Antibody substitutions against a MazEF toxin

The target was the mRNA-degrading endonuclease toxin of a MazEF toxin-antitoxin module from Thermomonosporaceae.

Target sequence: MRRGEIWRIKGPLRREHIVLVVGSDALAKMYPTVQVVPIFDPGTARDTLVTVTLPDKPRAGVALVPGVHPVRREDAPLERLGQVDADVMDRVDIALRAVFDL

Starting antibody Fv, numbered sequentially along each chain: VH: EVQLVESGGGLIQPGGSLRLSCAASGLTVSDVGMSWVRQAPGKGLEWVSVIFIPGYPLYADSVKGRFTISRDNSKNTLYLQMNSLRAEDTAVYYCARQDWDYISWGQGTLVTVSS VL: DIQMTQSPSSLSASVGDRVTITCQASQDISTNLNWYQQKPGKAPKLLIYDADKLMTGVPSRFSGSGSGTDFTFTISSLQPEDIATYYCQQDIYGIMTFGQGTRLEIK

Co-folded model of the target and the binder:
């Protein structure tokens, strides 16, 4: 799981979720977890400072950046769905700074 | 096993303040999204607030500016500070784990706002 | 703001009946729709998530369907222990919104 990738993962209680990897690739090598943001299915999204609308490729959806959380790299991944472009990750970075008040 | 136990409810006059507590065991409050949901007597469920893992809060419009969600990681406890209380805030208040995977609920604490 | 409208607000049925409750969202919420059961004096219990997926341990007589704005909750054969109030709930974008509830009683 590398930064900018979209994955289907096994969450707690055996539920499956779609996530965007936002954690540092370097830190992910040092720790058993990687930081991810949940992706909700596309719908009529509300404009907010902390949501990021994803392009149709590789996987359409809305990233809820306040929902950032760690997942275990060994146990969580089920399927890699693709990677988002750098401009999407730039928007995610802006939202992460807002969420952490940086 | 996750247990959430709410406390701090009671009878208060309009305009008063009250702080609710939710003591958690079986989870760490800073590792999950945590929320408050209320239910007025004989009425439906109404979401009040969430605090996400980074500490970012969201509030229902009905409570913005009056209520503050917070947590104390050393006590593994979620809080709801309620100021400028109104009669329509009368409800059972539940704390709940709010994430996209699973929602665990406490048993609730009653807040009555009455003259 | 997303509004959730449940129908009916109350319902009486006999044991063994098929029960259907509907929920309508004011906006497209895709499949981000949950169903809860609440018995008097108890906290709500999640039965169905993502519109149609049963929580572990929930009996197979419970089911859900729908996407977008129109959702249906069904009990295929009503049992006495199913007396409760049922709520739909959306949680898109980190905000929960509940329907007003459907009170289910046994005739």
């Amino acid at each position: 799981m590398r930064r900018g990738e979209i994955w289907r993962i096994k969450g707690p209680l055996r539920r499956e979720h779609i996530v965007l990897v936002v954690g540092s690739d370097a830190l992910a090598k040092m720790y058993p977890t990687v930081q991810v943001v949940p992706i909700f299915d596309p719908g009529t999204a509300r404009d907010t400072l902390v949501t990021v609308t994803l392009p149709d490729k590789p996987r359409a959806g809305v990233a809820l950046v306040p929902g950032v959380h760690p997942v275990r790299r060994e146990d969580a991944p089920l399927e890699r769905l693709g990677q988002v472009d750098a401009d999407v990750m730039d928007r995610v970075d802006i939202a992460l700074r807002a969420v952490f008040d940086l | 096993e996750v247990q959430l136990v709410e406390s701090g409810g009671g009878l208060i006059q309009p305009g008063g303040s009250l702080r609710l507590s939710c003591a958690a065991s079986g989870l760490t409050v800073s590792d999950v999204g945590m929320s408050w949901v209320r239910q007025a007597p004989g009425k439906g469920l109404e979401w009040v607030s969430v605090i996400f893992i980074p500490g970012y809060p969201l509030y229902a419009d009905s409570v913005k500016g009056r209520f503050t969600i917070s947590r104390d990681n050393s006590k593994n406890t979620l809080y709801l500070q309620m100021n400028s209380l109104r009669a329509e805030d009368t409800a059972v208040y539940y704390c709940a784990r709010q994430d996209w995977d699973y929602i665990s609920w406490g048993q609730g604490t009653l807040v009555t706002v009455s003259s | 703001d997303i509004q959730m409208t449940q129908s009916p607000s109350s319902l009486s049925a006999s044991v063994g009946d098929r029960v259907t409750i509907t929920c309508q969202a004011s906006q497209d919420i895709s499949t981000n729709l949950n169903w809860y059961q609440q018995k008097p004096g108890k906290a709500p219990k999640l039965l169905i998530y993502d519109a149609d997926k049963l929580m572990t341990g929930v009996p197979s007589r419970f089911s859900g369907s729908g996407s977008g704005t129109d959702f249906t909750f069904t009990i295929s054969s009503l049992q006495p222990e199913d007396i409760a109030t049922y709520y739909c709930q959306q949680d898109i974008y980190g905000i929960m919104t509940f329907g007003q509830g459907t009170r289910l009683e046994i005739k």

All structures and binding effects here, however believable, were computed rather than measured.

1. Heavy-chain P54K replaced a CDR-H2 proline that rested against target Val68, Val99 and Phe100. The result was a large predicted loss. The mutant could not be placed reliably on the target, perhaps because a long, charged lysine suited this hydrophobic patch poorly.

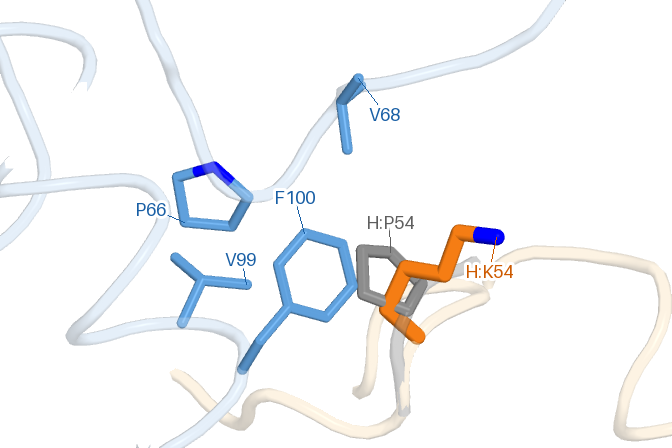
Heavy-chain P54K by target Val68, Val99 and Phe100, with the old side chain gray, the new one orange and target residues blue. Throughout, dashed lines are the polar contacts of just the one model drawn; the text follows the consensus of the predictions, so the two can differ.

2. Heavy-chain Y56S, in the same loop, removed a tyrosine lying against target Val50, Pro66 and Val99. It was predicted to be very damaging, and no dependable binding mode emerged. Serine probably could not cover the nonpolar surface that the ring had buried.

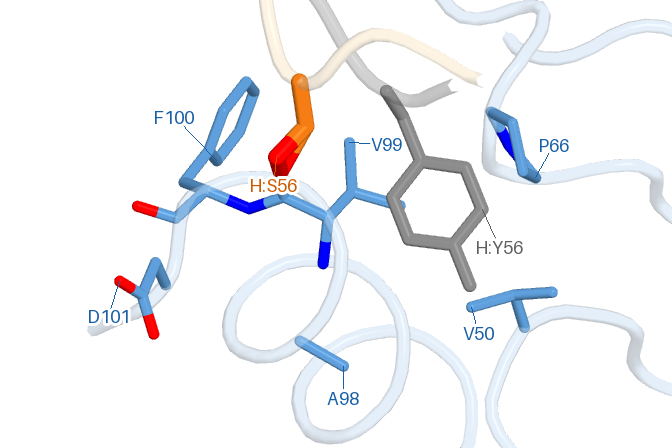
Heavy-chain Y56S by target Val50, Pro66 and Val99.

3. In CDR-L3, light-chain Y93N changed a residue in contact with target Phe40 and Ala45. This mutant was expected to be a much weaker binder. Its position on the target was uncertain, but a small polar amide seemed a poor partner for those hydrophobic side chains.

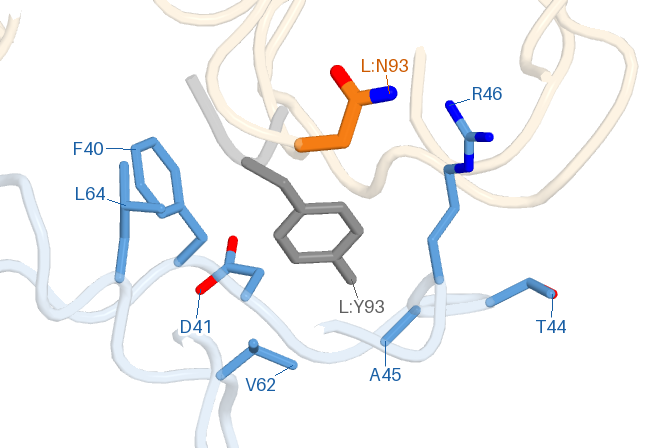
Light-chain Y93N, overlaid on the earlier pose, by target Phe40 and Ala45.

4. Heavy-chain P54L put leucine in place of the proline beside target Val68, Val99 and Phe100. A large loss was predicted, with no trustworthy pose. Since leucine is hydrophobic, charge could not be the only problem here; proline's compact shape or its restraint of the backbone probably mattered.

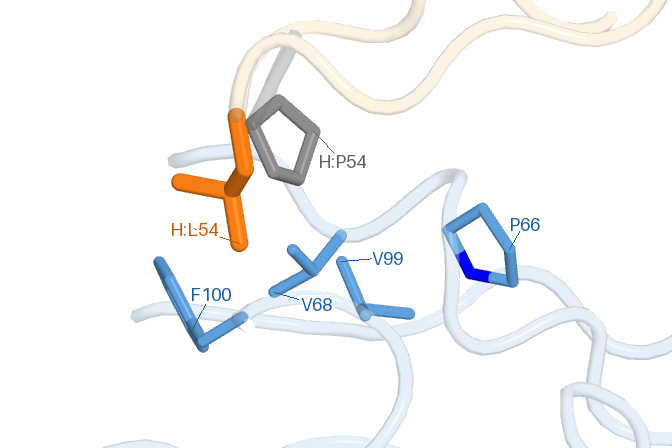
Heavy-chain P54L by target Val68, Val99 and Phe100.

5. Heavy-chain Y56R exchanged the tyrosine on target Val50, Pro66 and Val99 for arginine. The substitution was predicted to be very harmful and left the binding mode unresolved. Alongside the serine mutant, this suggested a need for a broad, largely nonpolar face that length alone could not supply.

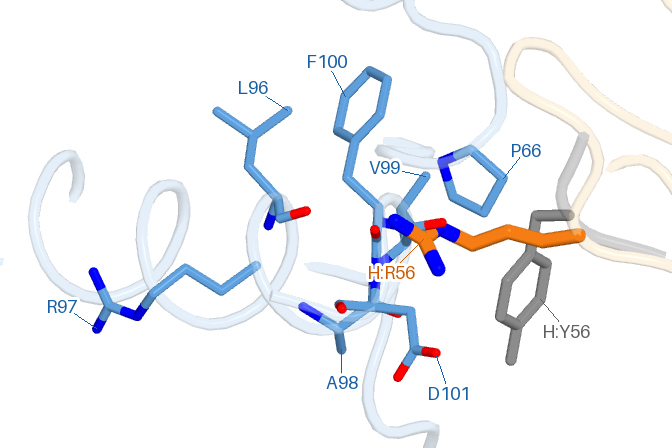
Heavy-chain Y56R, overlaid on the earlier pose, by target Pro66 and Val99.

6. Heavy-chain F52V shrank a CDR-H2 residue that sat against target Leu64 and Pro66. It brought a large predicted loss, and the complex could not be modelled with confidence. Valine kept the hydrophobic character but probably lacked the ring's reach.

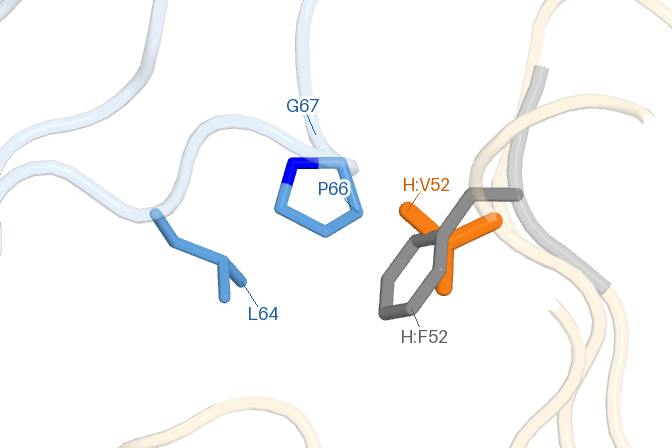
Heavy-chain F52V, overlaid on the earlier pose, by target Leu64 and Pro66.

7. Heavy-chain D101Q altered a CDR-H3 aspartate that only grazed target Pro12 and Arg15. The mutant was expected to bind far more weakly and had no reliable pose. Such light contacts did not explain the effect, though losing a negative charge near an arginine-rich target loop may have contributed.

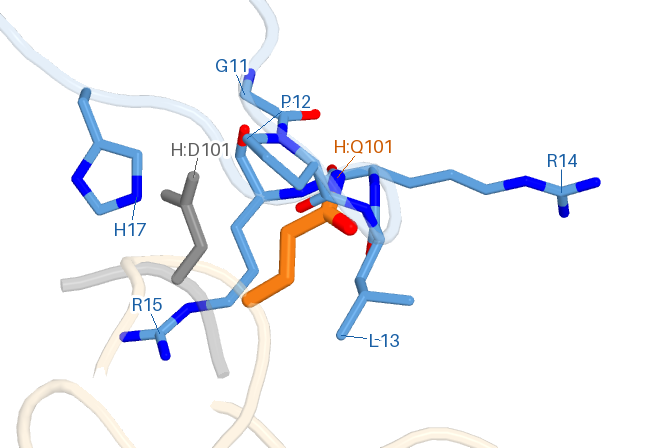
Heavy-chain D101Q, overlaid on the earlier pose, by target Pro12, Arg14 and Arg15.

8. Light-chain M55L changed a CDR-L2 methionine that had no consistent contact with the target. It was predicted to be harmless, though no advantage. Leucine also stayed clear of the target, which probably explained the indifference. The starting antibody remained the best design so far.

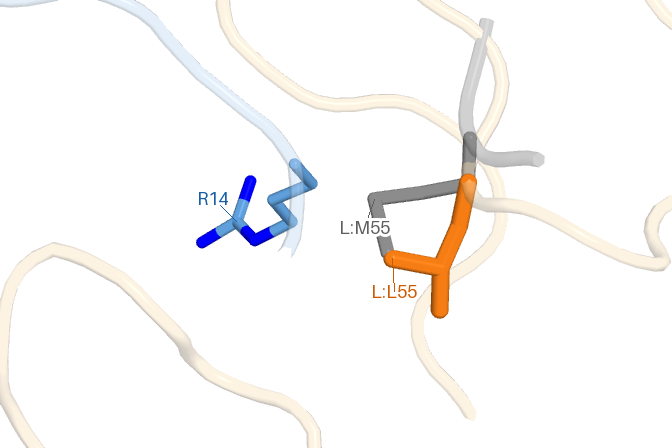
Light-chain M55L, with target Arg14 shown.

9. Light-chain D28Y replaced a CDR-L1 aspartate that brushed target Thr44. This gave a predicted gain, and the mutant became the best design so far. Tyrosine lightly touched target Asp41, Pro42 and Thr44, too little to explain the gain clearly. Removing a negative charge near target Asp41 may have helped.

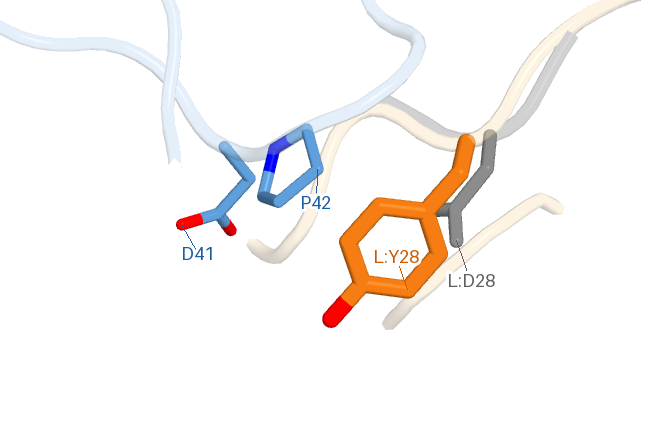
Light-chain D28Y by target Asp41 and Pro42, with the old binder overlaid on the new pose.

10. With D28Y carried forward, heavy-chain I53A trimmed a CDR-H2 isoleucine that leaned on target His69. The substitution was predicted to be harmful. Alanine lost that contact and only skimmed target Pro66 and Val68, so it was probably too short. A salt bridge from light-chain Asp1 to target Arg46 and packing of light-chain Tyr93 on target Phe40 were regained but did not compensate.

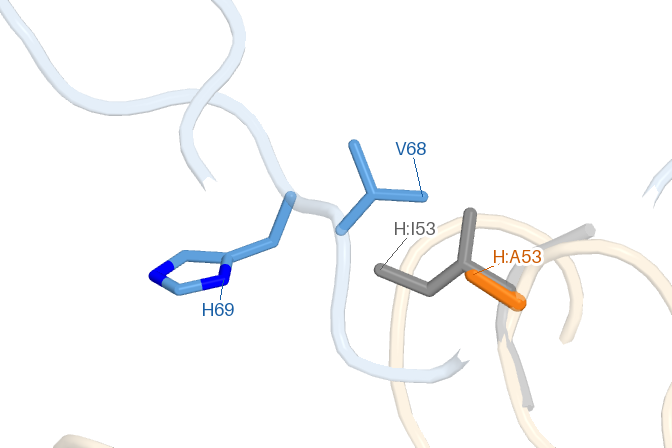
Heavy-chain I53A by target Val68 and His69.

11. Light-chain Y93L replaced a tyrosine that, in the best design so far, contacted target Ala45, Thr51 and Leu64 and hydrogen-bonded to the backbone of target Arg46. It was predicted to be advantageous and was kept alongside D28Y. Leucine gave up the hydrogen bond and nestled against target Phe40, Ala45 and Leu64. Given the loss with similarly sized asparagine, a good hydrophobic fit seemed to count for more than hydrogen bonding here.

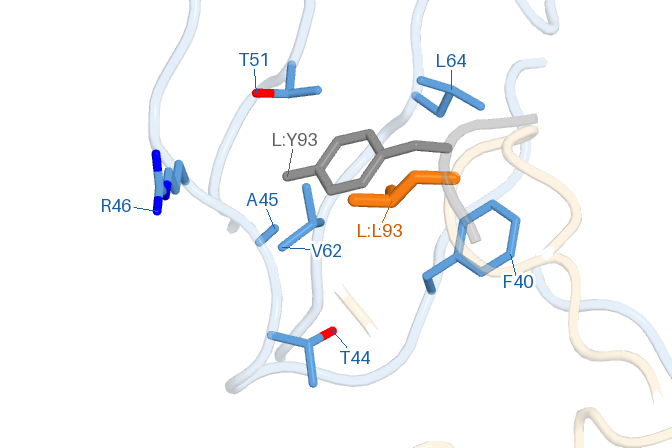
Light-chain Y93L among target Phe40, Ala45, Arg46, Thr51 and Leu64.

12. Heavy-chain P54T introduced threonine where proline met target Val68, Val99 and Phe100. Against the best design so far, this was a large predicted loss. Threonine hydrogen-bonded to the backbone of target Pro66 and kept target Val99 and Phe100, but not Val68. Although the light chain gained contacts, heavy-chain Trp100 lost its packing on target Leu64 and its hydrogen bond to target Gly67, and heavy-chain Asp101 left target Pro12. As with lysine and leucine, removing proline may have unsettled the loop and so the wider fit.

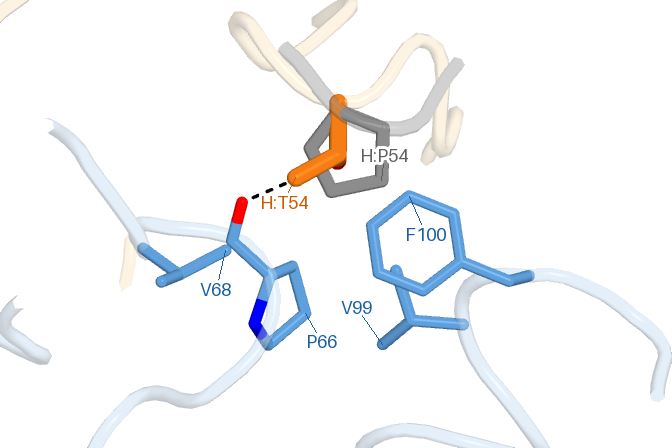
Heavy-chain P54T by target Pro66, Val68, Val99 and Phe100.

13. Heavy-chain W100T removed a CDR-H3 tryptophan surrounded by target His17, Pro38, Phe40, Leu64, Gly67 and His69, with hydrogen bonds to His69 and the Gly67 backbone. The mutant was expected to be a much weaker binder. Threonine merely grazed target Leu13 and His17, and light-chain Tyr49 lost its hydrogen bond to the backbone of target Leu13. A small side chain apparently could not replace the indole as an anchor.

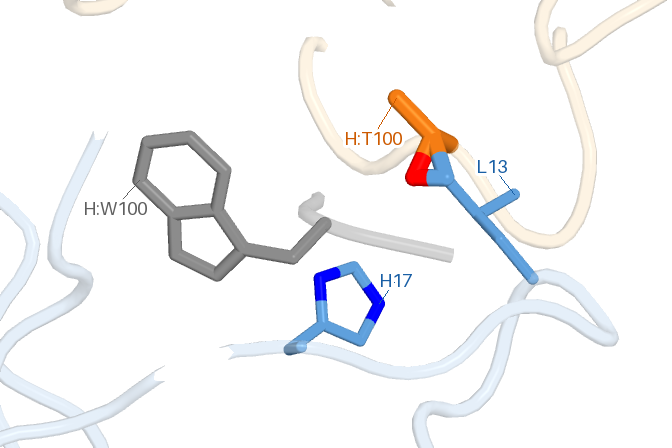
Heavy-chain W100T by target Leu13 and His17, with the old binder overlaid on the new pose.

14. Light-chain D91S changed a CDR-L3 aspartate in marginal contact with target Phe40. It was predicted to be damaging. Serine touched that residue just as lightly, and CDR-L1 gained some packing. However, heavy-chain Phe52 and Trp100 both left target Leu64, and the tryptophan lost its hydrogen bond to target Gly67. The aspartate may therefore have helped indirectly, by positioning neighboring loops.

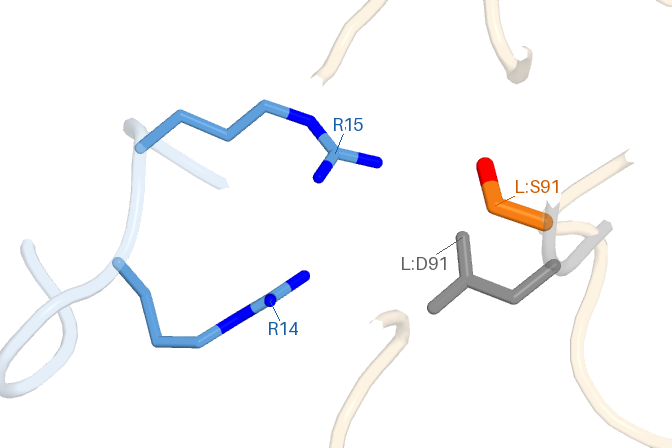
Light-chain D91S, with target Arg14 and Arg15 shown.

15. Heavy-chain D101N neutralized an aspartate that by now lay against target Gly11, Pro12 and Leu13 and hydrogen-bonded to the Leu13 backbone. A loss was predicted. Asparagine retained only the contact with target Pro12. Because it is nearly the same size as aspartate, and glutamine had also fared poorly, the carboxylate itself probably mattered.

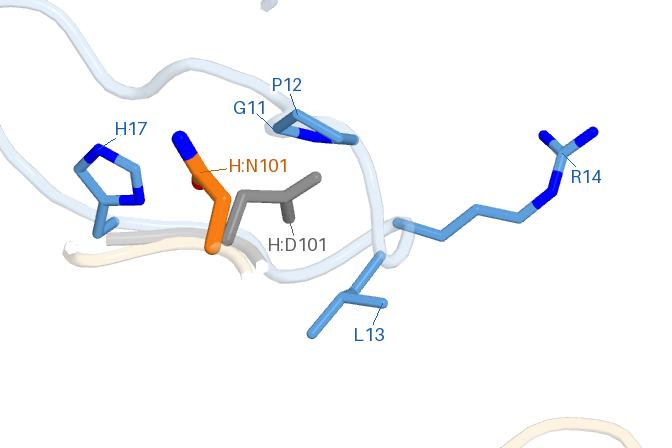
Heavy-chain D101N by target Gly11, Pro12 and Leu13.

16. Heavy-chain I53F swapped the isoleucine on target His69 for an aromatic residue. This was predicted to be very harmful. Phenylalanine settled on target Val68 instead, and added packing of light-chain Ser30 on target Asp41 did not offset the change. With alanine also disfavored, the site seemed to need a medium-sized side chain able to rest on target His69.

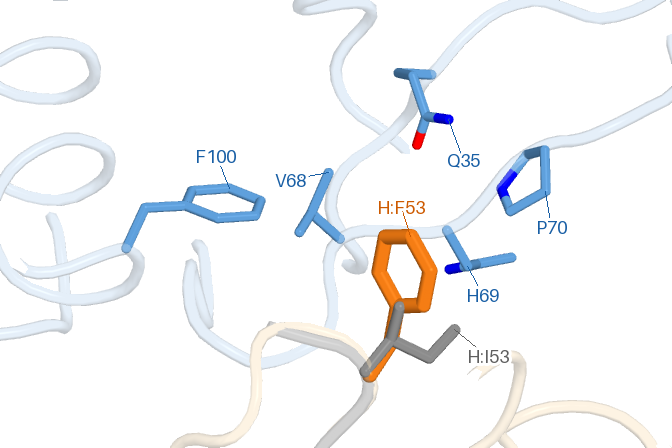
Heavy-chain I53F by target Val68, His69 and Pro70.

17. Light-chain S30D replaced a CDR-L1 serine that hydrogen-bonded to target Asp41. The mutant was expected to be a weaker binder. The new aspartate made no lasting contact, probably because it could not donate that bond and the like charges repelled. Light-chain Tyr49 also lost its hydrogen bond to target Leu13, and light-chain Leu93 left target Leu64.

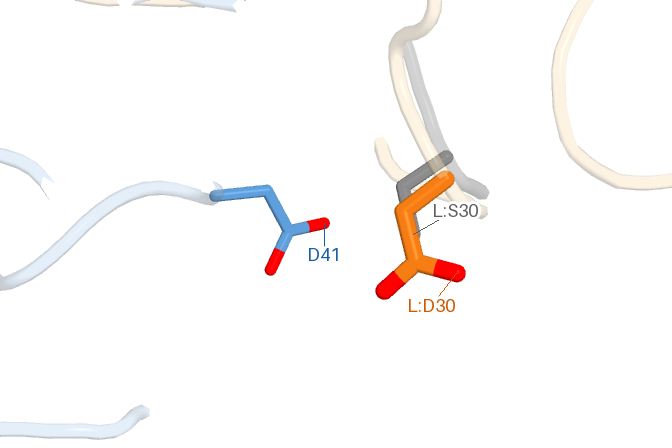
Light-chain S30D by target Asp41.

18. Light-chain N32W enlarged a CDR-L1 residue that had no regular contact with the target. The outcome was a predicted loss. Tryptophan reached target His17 and Phe40, but heavy-chain Asp101 lost its hydrogen bond to the backbone of target Leu13. The extra bulk may have crowded a surface already used by CDR-H3.

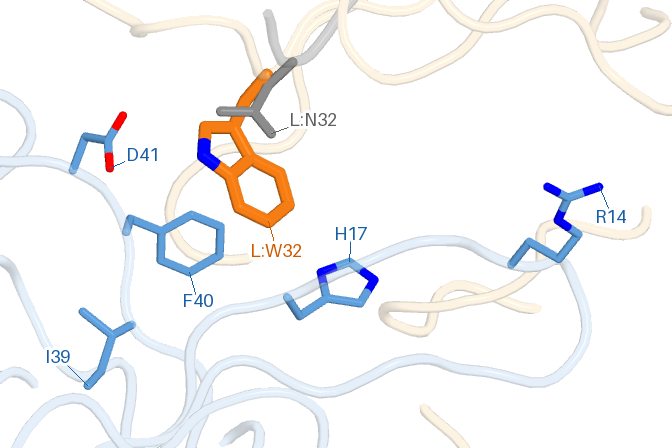
Light-chain N32W by target His17 and Phe40.

The best design overall carried light-chain D28Y and Y93L, with the heavy chain unchanged. It was expected to be a much stronger binder than the starting antibody, although its modelled interface was only moderately certain.

Final design: VH: EVQLVESGGGLIQPGGSLRLSCAASGLTVSDVGMSWVRQAPGKGLEWVSVIFIPGYPLYADSVKGRFTISRDNSKNTLYLQMNSLRAEDTAVYYCARQDWDYISWGQGTLVTVSS VL: DIQMTQSPSSLSASVGDRVTITCQASQYISTNLNWYQQKPGKAPKLLIYDADKLMTGVPSRFSGSGSGTDFTFTISSLQPEDIATYYCQQDILGIMTFGQGTRLEIK

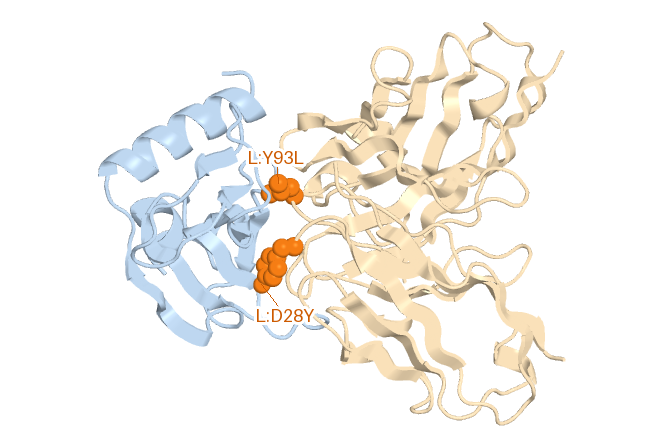
The final complex, with the target pale blue, the binder pale orange and the side chains that differ from the start as orange spheres.

The predictions favored a closely fitted, mostly hydrophobic heavy-chain core. Trp100 supplied a large ring that could hydrogen-bond within the site around target His17, Pro38, Phe40 and His69. In CDR-H2, they favored aromatic side chains at 52 and 56 around target Pro66, a medium aliphatic one at 53 against target His69, and proline at 54 against target Val68, Val99 and Phe100. Heavy-chain 101 did best as aspartate, beside the backbone of target Leu13.

On the light chain, the predictions favored leucine at 93 against target Phe40, Ala45 and Leu64, tyrosine at 28 and a hydrogen-bonding serine at 30 beside target Asp41, and aspartate at 91. They disfavored shrinking the aromatic anchors, placing polar or charged groups on hydrophobic patches, putting negative charge near target Asp41, and adding bulk at heavy-chain 53 or light-chain 32.